# Tuning a minibinder against a tick lipocalin

An aspartate sat on one of the target's strands, a negative charge in the company of methionine, isoleucine and tyrosine. That target was a putative group I salivary lipocalin from the tick Rhipicephalus, and facing it was a minibinder of 64 residues in three helices. Every structure and outcome here came from computation, with no affinity ever measured.

Target sequence: MRAEALFVVFVFFVDVRGAPLKDLIDALNTTRPIWLYKQSYEHSPEAVGRTCVYWNKKDLSSSSYVFDYTFKQKGHYHTDQKTQAELSNMSGAGIMDVTYKREKVEPTQVYYTLDKWSPNEKCFILTRNVNGYYACDLYVWDENAKPGAHGTCDARYKEICGEGPTVFSEDECK

Starting binder: QLSEEELNRAFYRFMYDYFEEQRKKQGDNSKKATIEIDVLLNQIFANPAIRKRLMKEFIRYLEQ

The two are predicted to dock like this:
Amino acid sequence: MRAEALFVVFVFFVDVRGAPLKDLIDALNTTRPIWLYKQSYEHSPEAVGRTCVYWNKKDLSSSSYVFDYTFKQKGHYHTDQKTQAELSNMSGAGIMDVTYKREKVEPTQVYYTLDKWSPNEKCFILTRNVNGYYACDLYVWDENAKPGAHGTCDARYKEICGEGPTVFSEDECK
Amino acid sequence: QLSEEELNRAFYRFMYDYFEEQRKKQGDNSKKATIEIDVLLNQIFANPAIRKRLMKEFIRYLEQ
């Protein structure tokens, strides 16, 4: 029996769930920065060395998120204003479809799936496909962007994503 | 022998390639179909029990 047929049958009968769109909307609903705290994959050559990555909300609805995308690279801050995202629900999970602007090339689409939102710790986990590989981001609201303030998100991240480079520090970013 | 990390990467890639091939055979180039594959695989990998069961079958496939 071919492995493809076995996987297809098995996958179709498995019931999986993510965190819903409501949780995604709640996770994005702050006027303070949302910091990229951990990331499980290596940056593209263009993005190597990016730190202090954060989002600032400009607009949020049940189907749309507009934000300024800021990062530090080679000692300089860069901001892409009014980055557009579409929000939706698919298979019980909140989905975020972001169009990132790129200098000199076509914009890049990134599809995030919400895995976890912790309202108590103000942290959330987005999962994605990076060129056919599983990848995760850990995001934390500004007021909780410090060690020890998001332990359940840290534990969940380690469980499903493993280890990854920390791309935030209070000393550098704040 | 592959490490656990290497096995996870190979397994995700194998499933991704399989579903992408099926999407292409059906001629479905829609954004929705692309997102559906991402969501399905990401939800599977976010479930350790399901990931573990499917990984056992993948390991058997590699060992044949």

The binder's middle helix lay across the target's strands, while its outer helices met nearby loops and a hydrophobic N-terminal helix. Each candidate was made from the running best and compared with it. Below, target residues are labelled as such, and all others belong to the binder.

## R13Q and V39A

R13, in the first helix, hydrogen-bonded to the backbone of target N131 and lay against target G132 and Y133. V39, in the middle helix, touched target M90 and I95. With both mutated, the candidate was predicted to bind more weakly than the start.

Q13 and A39 only grazed the target, and Y12 lost its hydrogen bond to target N129. Glutamine may have been too short to hold the loop as arginine had, though neither mutation was tested alone.

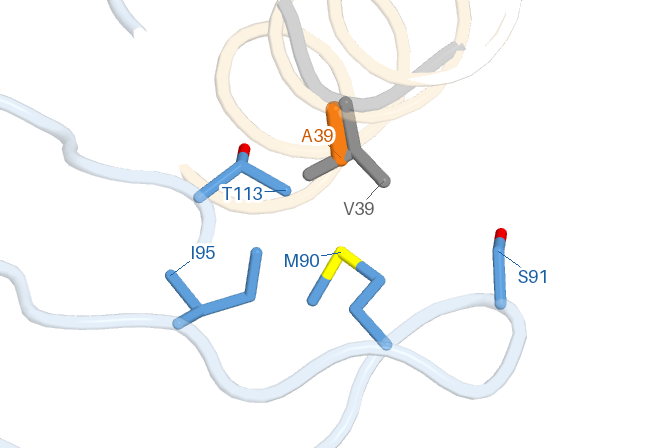
V39A near target M90, I95 and T113, with the old side chain gray, the new one orange and target residues blue. In every panel, a dashed line is a polar contact in that particular model; only those that persist from model to model count as bonds in the text.

## R13S, K32H, E36I and N42L

R13 held the loop at target N131, K32 and E36 sat by target M90, and N42 rested on target T127, R128 and Y134. Predicted binding was greatly reduced.

The new middle-helix side chains all met the same partners, but S13 lost the backbone hydrogen bond, and Y12 again let go of target N129. A loosened grip on the loop was one plausible cause.

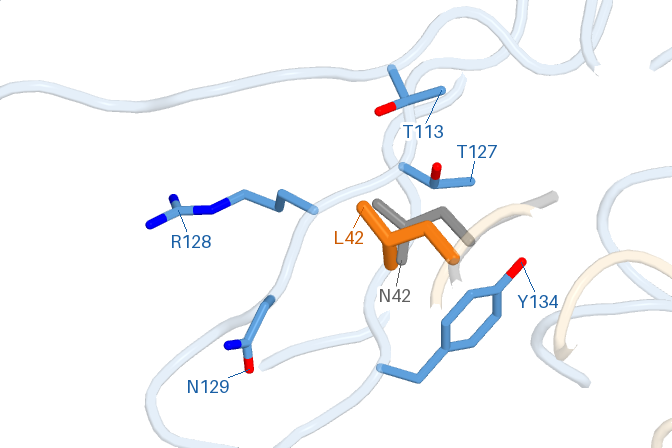
N42L beside target T127, R128 and Y134.

## V39A, Q43L, I44V and R60K

Q43 touched target V16 and R17 and hydrogen-bonded to the backbone of target S91. V39 met target M90 and I95, I44 met target V11, and R60 had no regular partner. This candidate was predicted to bind more tightly and became the running best, carrying all four mutations forward.

L43 gave up the hydrogen bond and settled among target V16, A93 and T113, a largely nonpolar patch that probably suited leucine better. A39 and V44 made glancing contact and K60 none, so Q43L was a plausible but unproven source of the gain. V39A was evidently tolerable in this company.

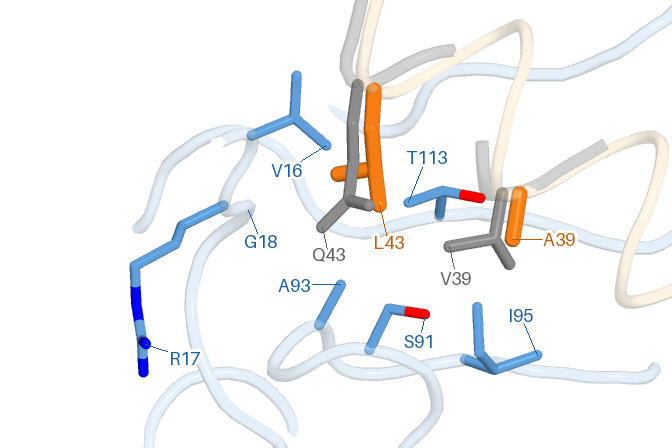
Q43L and V39A among target V16, A93, I95 and T113.

## F19R and R51A

F19 had no lasting target contact at this stage, while R51, in the third helix, hydrogen-bonded to the backbone of target I160. The pair of mutations gave what was expected to be a much weaker binder.

Neither new residue engaged the target, and I35 came away from target M90. Alanine may have removed an anchor at the edge of the site, or the charge at position 19 may have disturbed the binder's own packing.

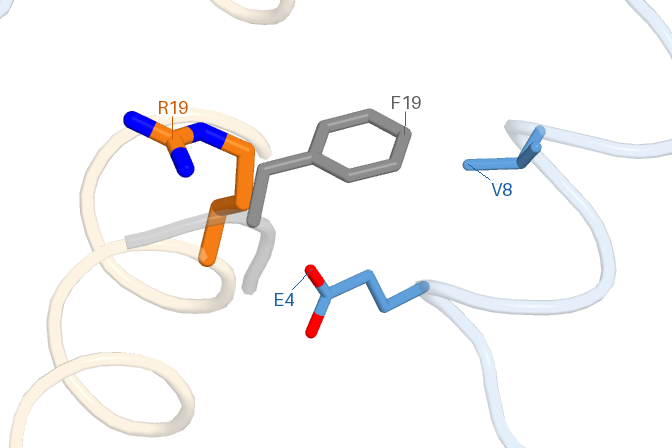
F19R with target E4 and V8.

## F11M and D38H

F11 made no consistent contact in the running best, and D38 hydrogen-bonded to target N129. Predicted binding improved, and both mutations entered the new running best.

H38 lost that hydrogen bond but lay against both target Y111 and N129, perhaps because a ring covered this surface better than a short carboxylate. M11 only brushed target L6, yet the third helix gained contacts with target L6 and F13. Either mutation could have been responsible.

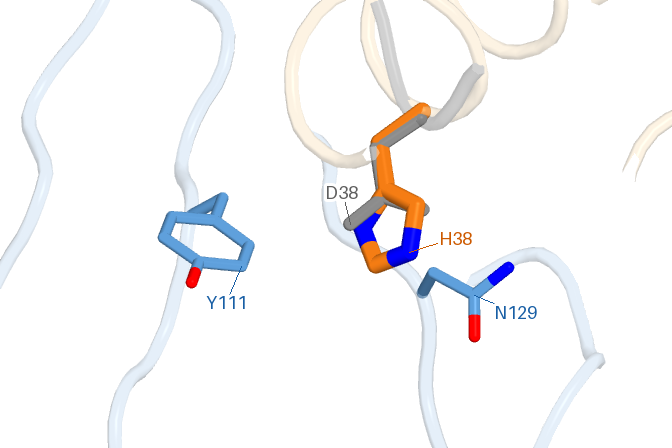
D38H beside target Y111 and N129.

## E36D, L40M, I50V and L54R

E36 touched target M90. The others faced the target's N-terminal stretch, where L40 skimmed its F10 and V14, I50 met its F13, and L54 nestled among its L6, V9 and F10. The candidate was predicted to bind far worse.

R54 hydrogen-bonded to the backbone of target F10 but left target L6 and V9. M40 and V50 switched partners, while D36 kept its own. A charge in this greasy patch was a likely liability.

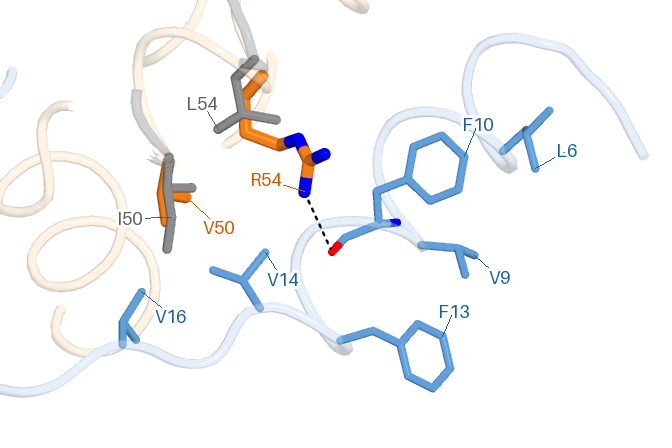
L54R and I50V along target L6, V9, F10 and F13.

## Y18F and I50L

Y18 leaned on target F7, and I50 on target F13. These mutations left predicted binding essentially unchanged, and neither was kept.

F18 had no persistent partner, and L50 only grazed target V16. Since the old contacts disappeared at little cost, they were probably dispensable.

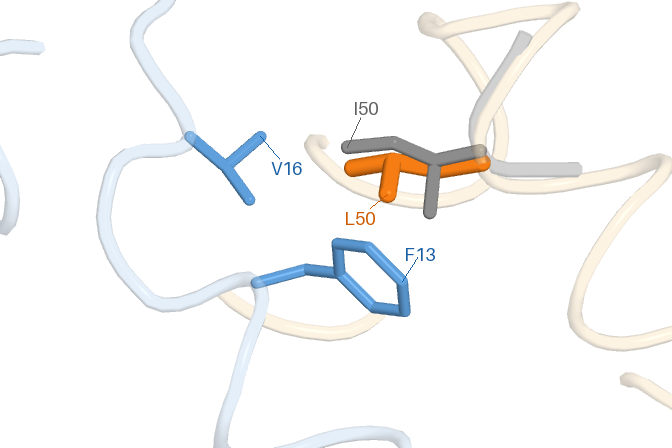
I50L near target F13 and V16.

## R13M and F45Y

R13 donated its hydrogen bond to the backbone of target N131, and F45 rested against target Y134. By the model, this candidate was less likely to bind.

Y45 kept its contact. M13 still reached the loop but could not form arginine's bond, and Y12 lost its own bond to target N129. This echoed the glutamine and serine variants, suggesting that position 13 needed both length and a polar tip.

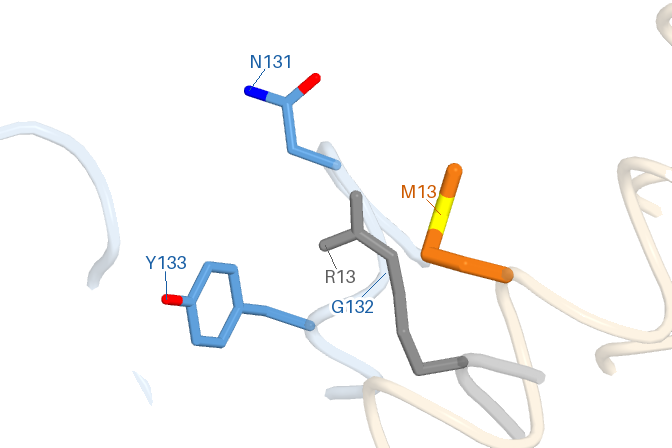
R13M against target N131, G132 and Y133.

## K31D, L43F, F45Y and E57G

K31 formed a salt bridge with target D97, the strand aspartate, and touched target Y111. L43 filled the patch around target A93, F45 met target Y134, and E57 met target A5 and L6. Predicted binding fell sharply.

The binder could not be placed reliably, so there were no new contacts to interpret. Repulsion between D31 and target D97 was a reasonable suspect, as were crowding by F43 and a helix weakened by glycine.

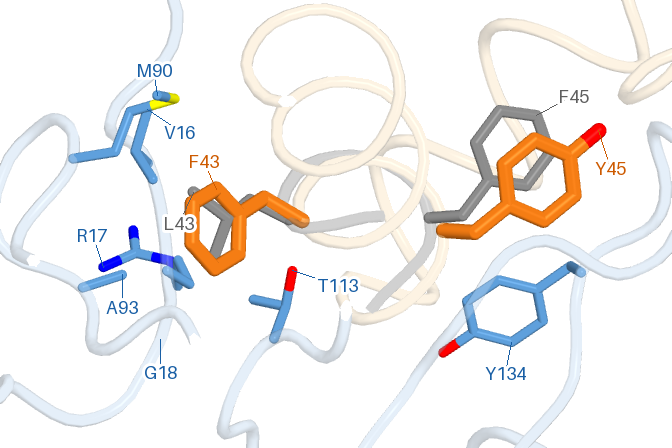
L43F and F45Y with target V16, A93, T113 and Y134.

## M15F and R53M

M15 lay among target L6, F7 and F10, and R53 ran alongside target F13. The candidate was predicted to bind about as well as the running best, which stayed in place.

F15 retained target L6 and F10, and M53 retained target F13. Arginine had probably been using its hydrocarbon stem there, a role methionine could also fill.

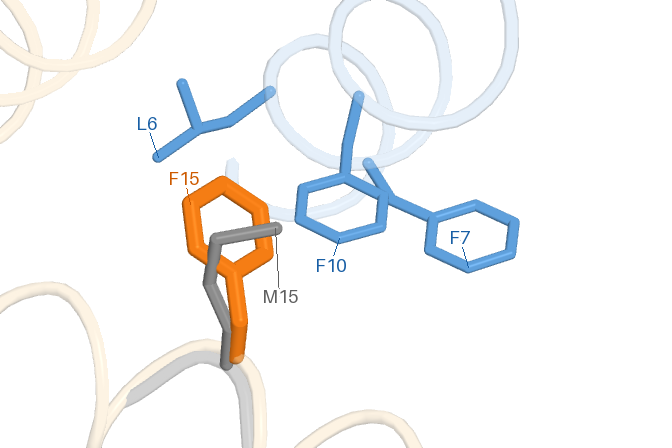
M15F among target L6, F7 and F10.

## R9L, A39H, L40M and F58Y

R9 touched target Y133 and F58 touched target L6. A39 only skimmed target I95 and T113, as L40 did target F10 and V14. The result was expected to be a far weaker binder.

H39 made extensive new contacts, including hydrogen bonds to target D97 and T113, but K31 lost its salt bridge. L9 moved to target Y41, while M40 and Y58 stayed on the target's N-terminal helix. Histidine may have displaced a more valuable interaction than any it added.

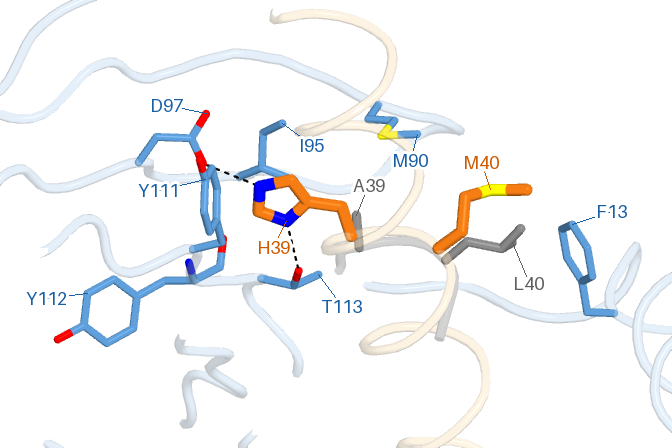
A39H and L40M near target I95, D97, Y111 and T113.

## Y18H and F58K

Both aromatic rings lay on the target's N-terminal helix, Y18 at its F7 and F58 at its L6. Replacing them reduced predicted binding.

Neither new side chain held on, and F14 and M15 also lost contacts there. Because Y18F had shed its contact harmlessly, added polarity in a hydrophobic cluster, particularly the lysine, seemed the likelier explanation.

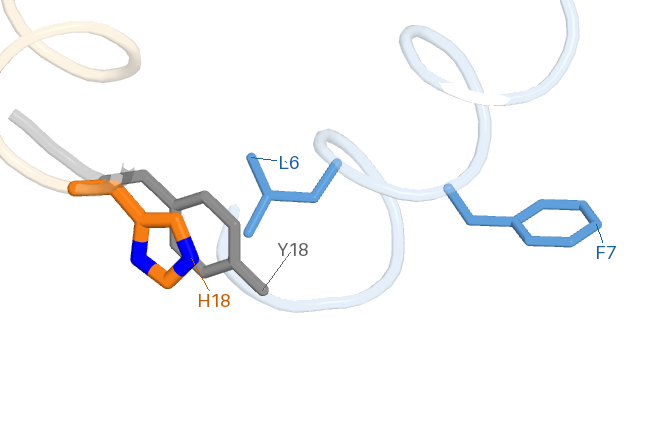
Y18H beside target L6 and F7.

## K31Y and R53L

K31 paired with target D97 and lay on target Y111, while R53 touched target F13. By the model, the mutated design was much less likely to bind.

Y31 kept both partners but traded the salt bridge for a neutral hydrogen bond. L53 still met target F13. With methionine already tolerated at position 53, the missing charge at 31 was the more probable cause.

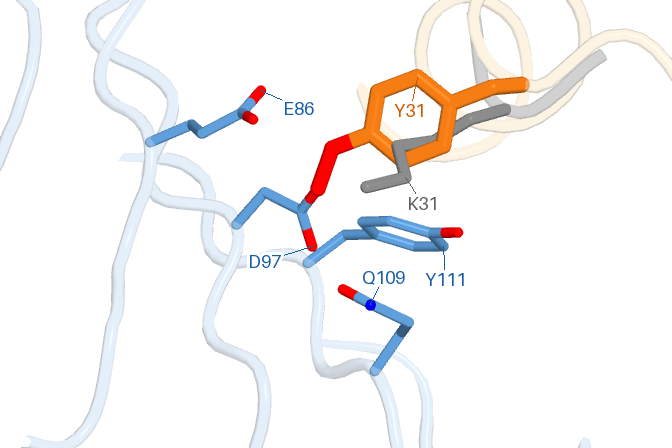
K31Y near target E86, D97 and Y111.

## M15L, I35Y, E36L and L54R

M15 and L54 both gripped the helix around target L6 and F10. I35 covered target M90, I95 and Y111, and E36 also touched target M90. This combination was predicted to bind much more weakly.

Y35 and L36 preserved those strand contacts, but L15 disengaged and R54 merely brushed target F12. Arginine at 54 again looked ill suited to a nonpolar surface, though the other mutations may have contributed.

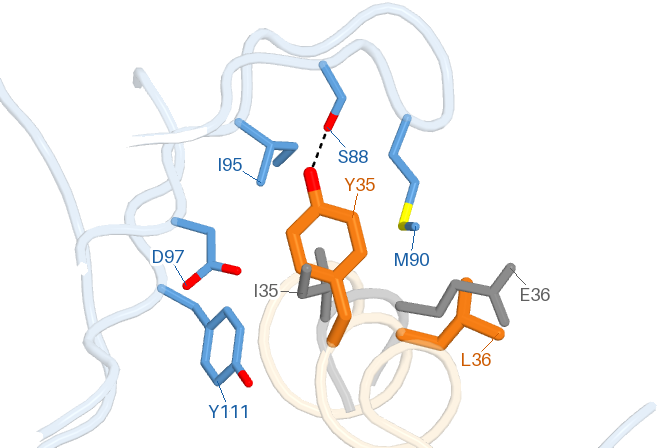
I35Y and E36L over target M90, I95 and Y111.

## R51H and F58I

R51 reached the backbone of target I160, and F58 sat against target L6. Predicted binding was reduced.

H51 made no lasting contact, I58 shifted to target F7, and F14 and M15 slipped off target L6. Like alanine, histidine probably lacked the reach needed at 51, but the lost ring at 58 could also have mattered.

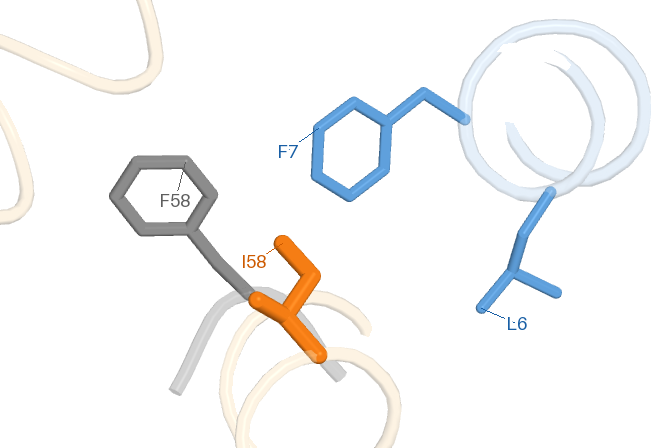
F58I beside target L6 and F7.

## M11L, Y18F, P48V and I50L

M11 grazed target L6, Y18 met target F7, P48 met target E159, and I50 met target F13. Predicted binding held roughly steady, and the running best was retained.

V48 kept proline's partner, while L11 found target F7, F18 found target E4 and V8, and L50 found target V14. The target's N-terminal stretch seemed to accept several arrangements of nonpolar side chains.

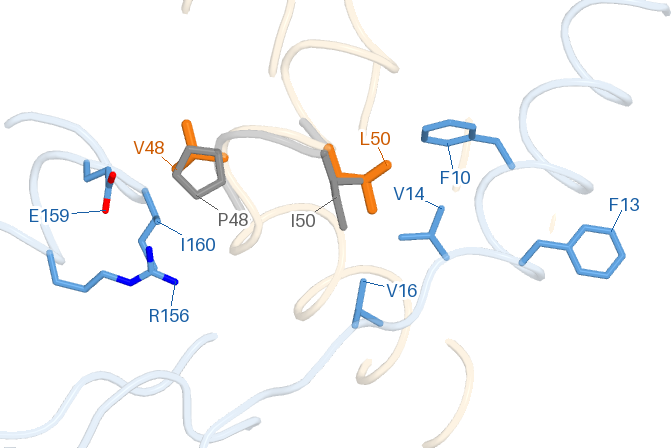
P48V and I50L with target F13, V14 and E159.

## N42L and L43W

N42 lay on target T127, R128 and Y134 and hydrogen-bonded to the backbone of target R128. L43 sat among target V16, A93 and T113. The candidate was predicted to bind worse.

Both replacements touched more of the target, with W43 extending to target R17 and M90, but L42 could not make the hydrogen bond. Leaving that backbone group unpaired, or forcing tryptophan into a leucine-sized space, may have outweighed the added contact.

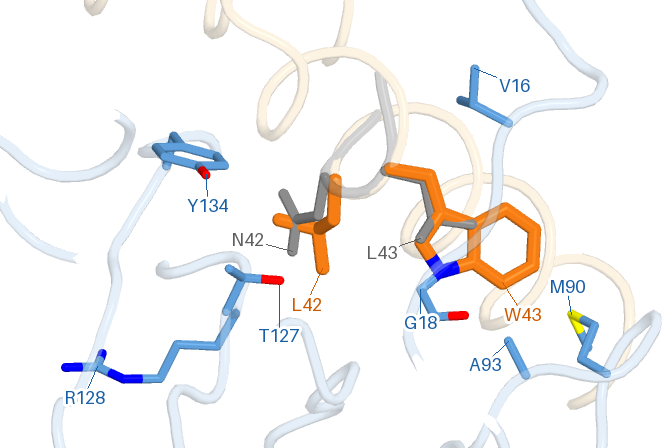
L43W and N42L among target V16, M90, R128 and Y134.

## M11F, Y12F, L54V and E57L

Y12 hydrogen-bonded to target N129 and lay along target G132, Y133 and Y134. M11, L54 and E57 gathered around target L6. These mutations brought a large drop in predicted binding.

Without a hydroxyl, F12 lost the hydrogen bond and left both target tyrosines, and R13 lost its backbone bond too. F11 and V54 met target F10, while L57 hardly reached target V9. Y12 and R13 appeared to support each other, though thinner packing at 54 may have shared the blame.

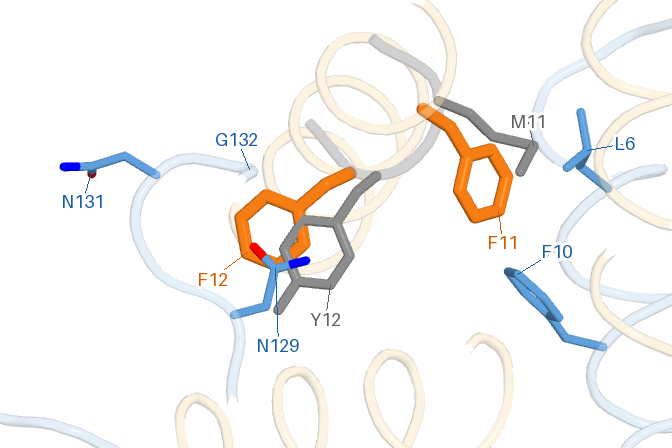
Y12F and M11F near target F10, N129 and G132, with the old binder laid onto the new pose.

## The resulting design

The best design overall combined V39A, Q43L, I44V and R60K with F11M and D38H. It was predicted to bind more tightly than the start, with a confidently modelled interface.

Final binder: QLSEEELNRAMYRFMYDYFEEQRKKQGDNSKKATIEIHALLNLVFANPAIRKRLMKEFIKYLEQ

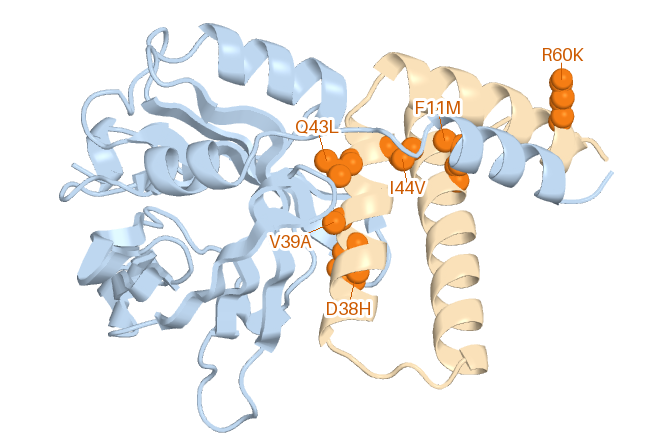
The final complex, with the target pale blue, the binder pale orange and side chains that differ from the start as orange spheres.

## What this target asked of a binder

Mutations always came in groups, so each preference was an inference. The predictions favored specific polar anchors: a positive K31 facing target D97, the Y12 hydroxyl at target N129, and R13, N42 and R51 bonding to the backbone of target N131, R128 and I160, respectively. Every candidate that replaced one was predicted to bind worse.

Over the strands, they favored moderately sized nonpolar side chains at 35 and 43, a small one at 39, and histidine at 38. Against the target's N-terminal helix, they favored a hydrophobic face built from F14, M15, L54 and F58, with latitude for nonpolar swaps at 11, 15, 18 and 50.

The changes to avoid, by these predictions, were charges at 54 or 58, loss of the charge at 31, and bulky rings at 39 or 43. Extra contact did not rescue predicted binding when one of those anchors was lost.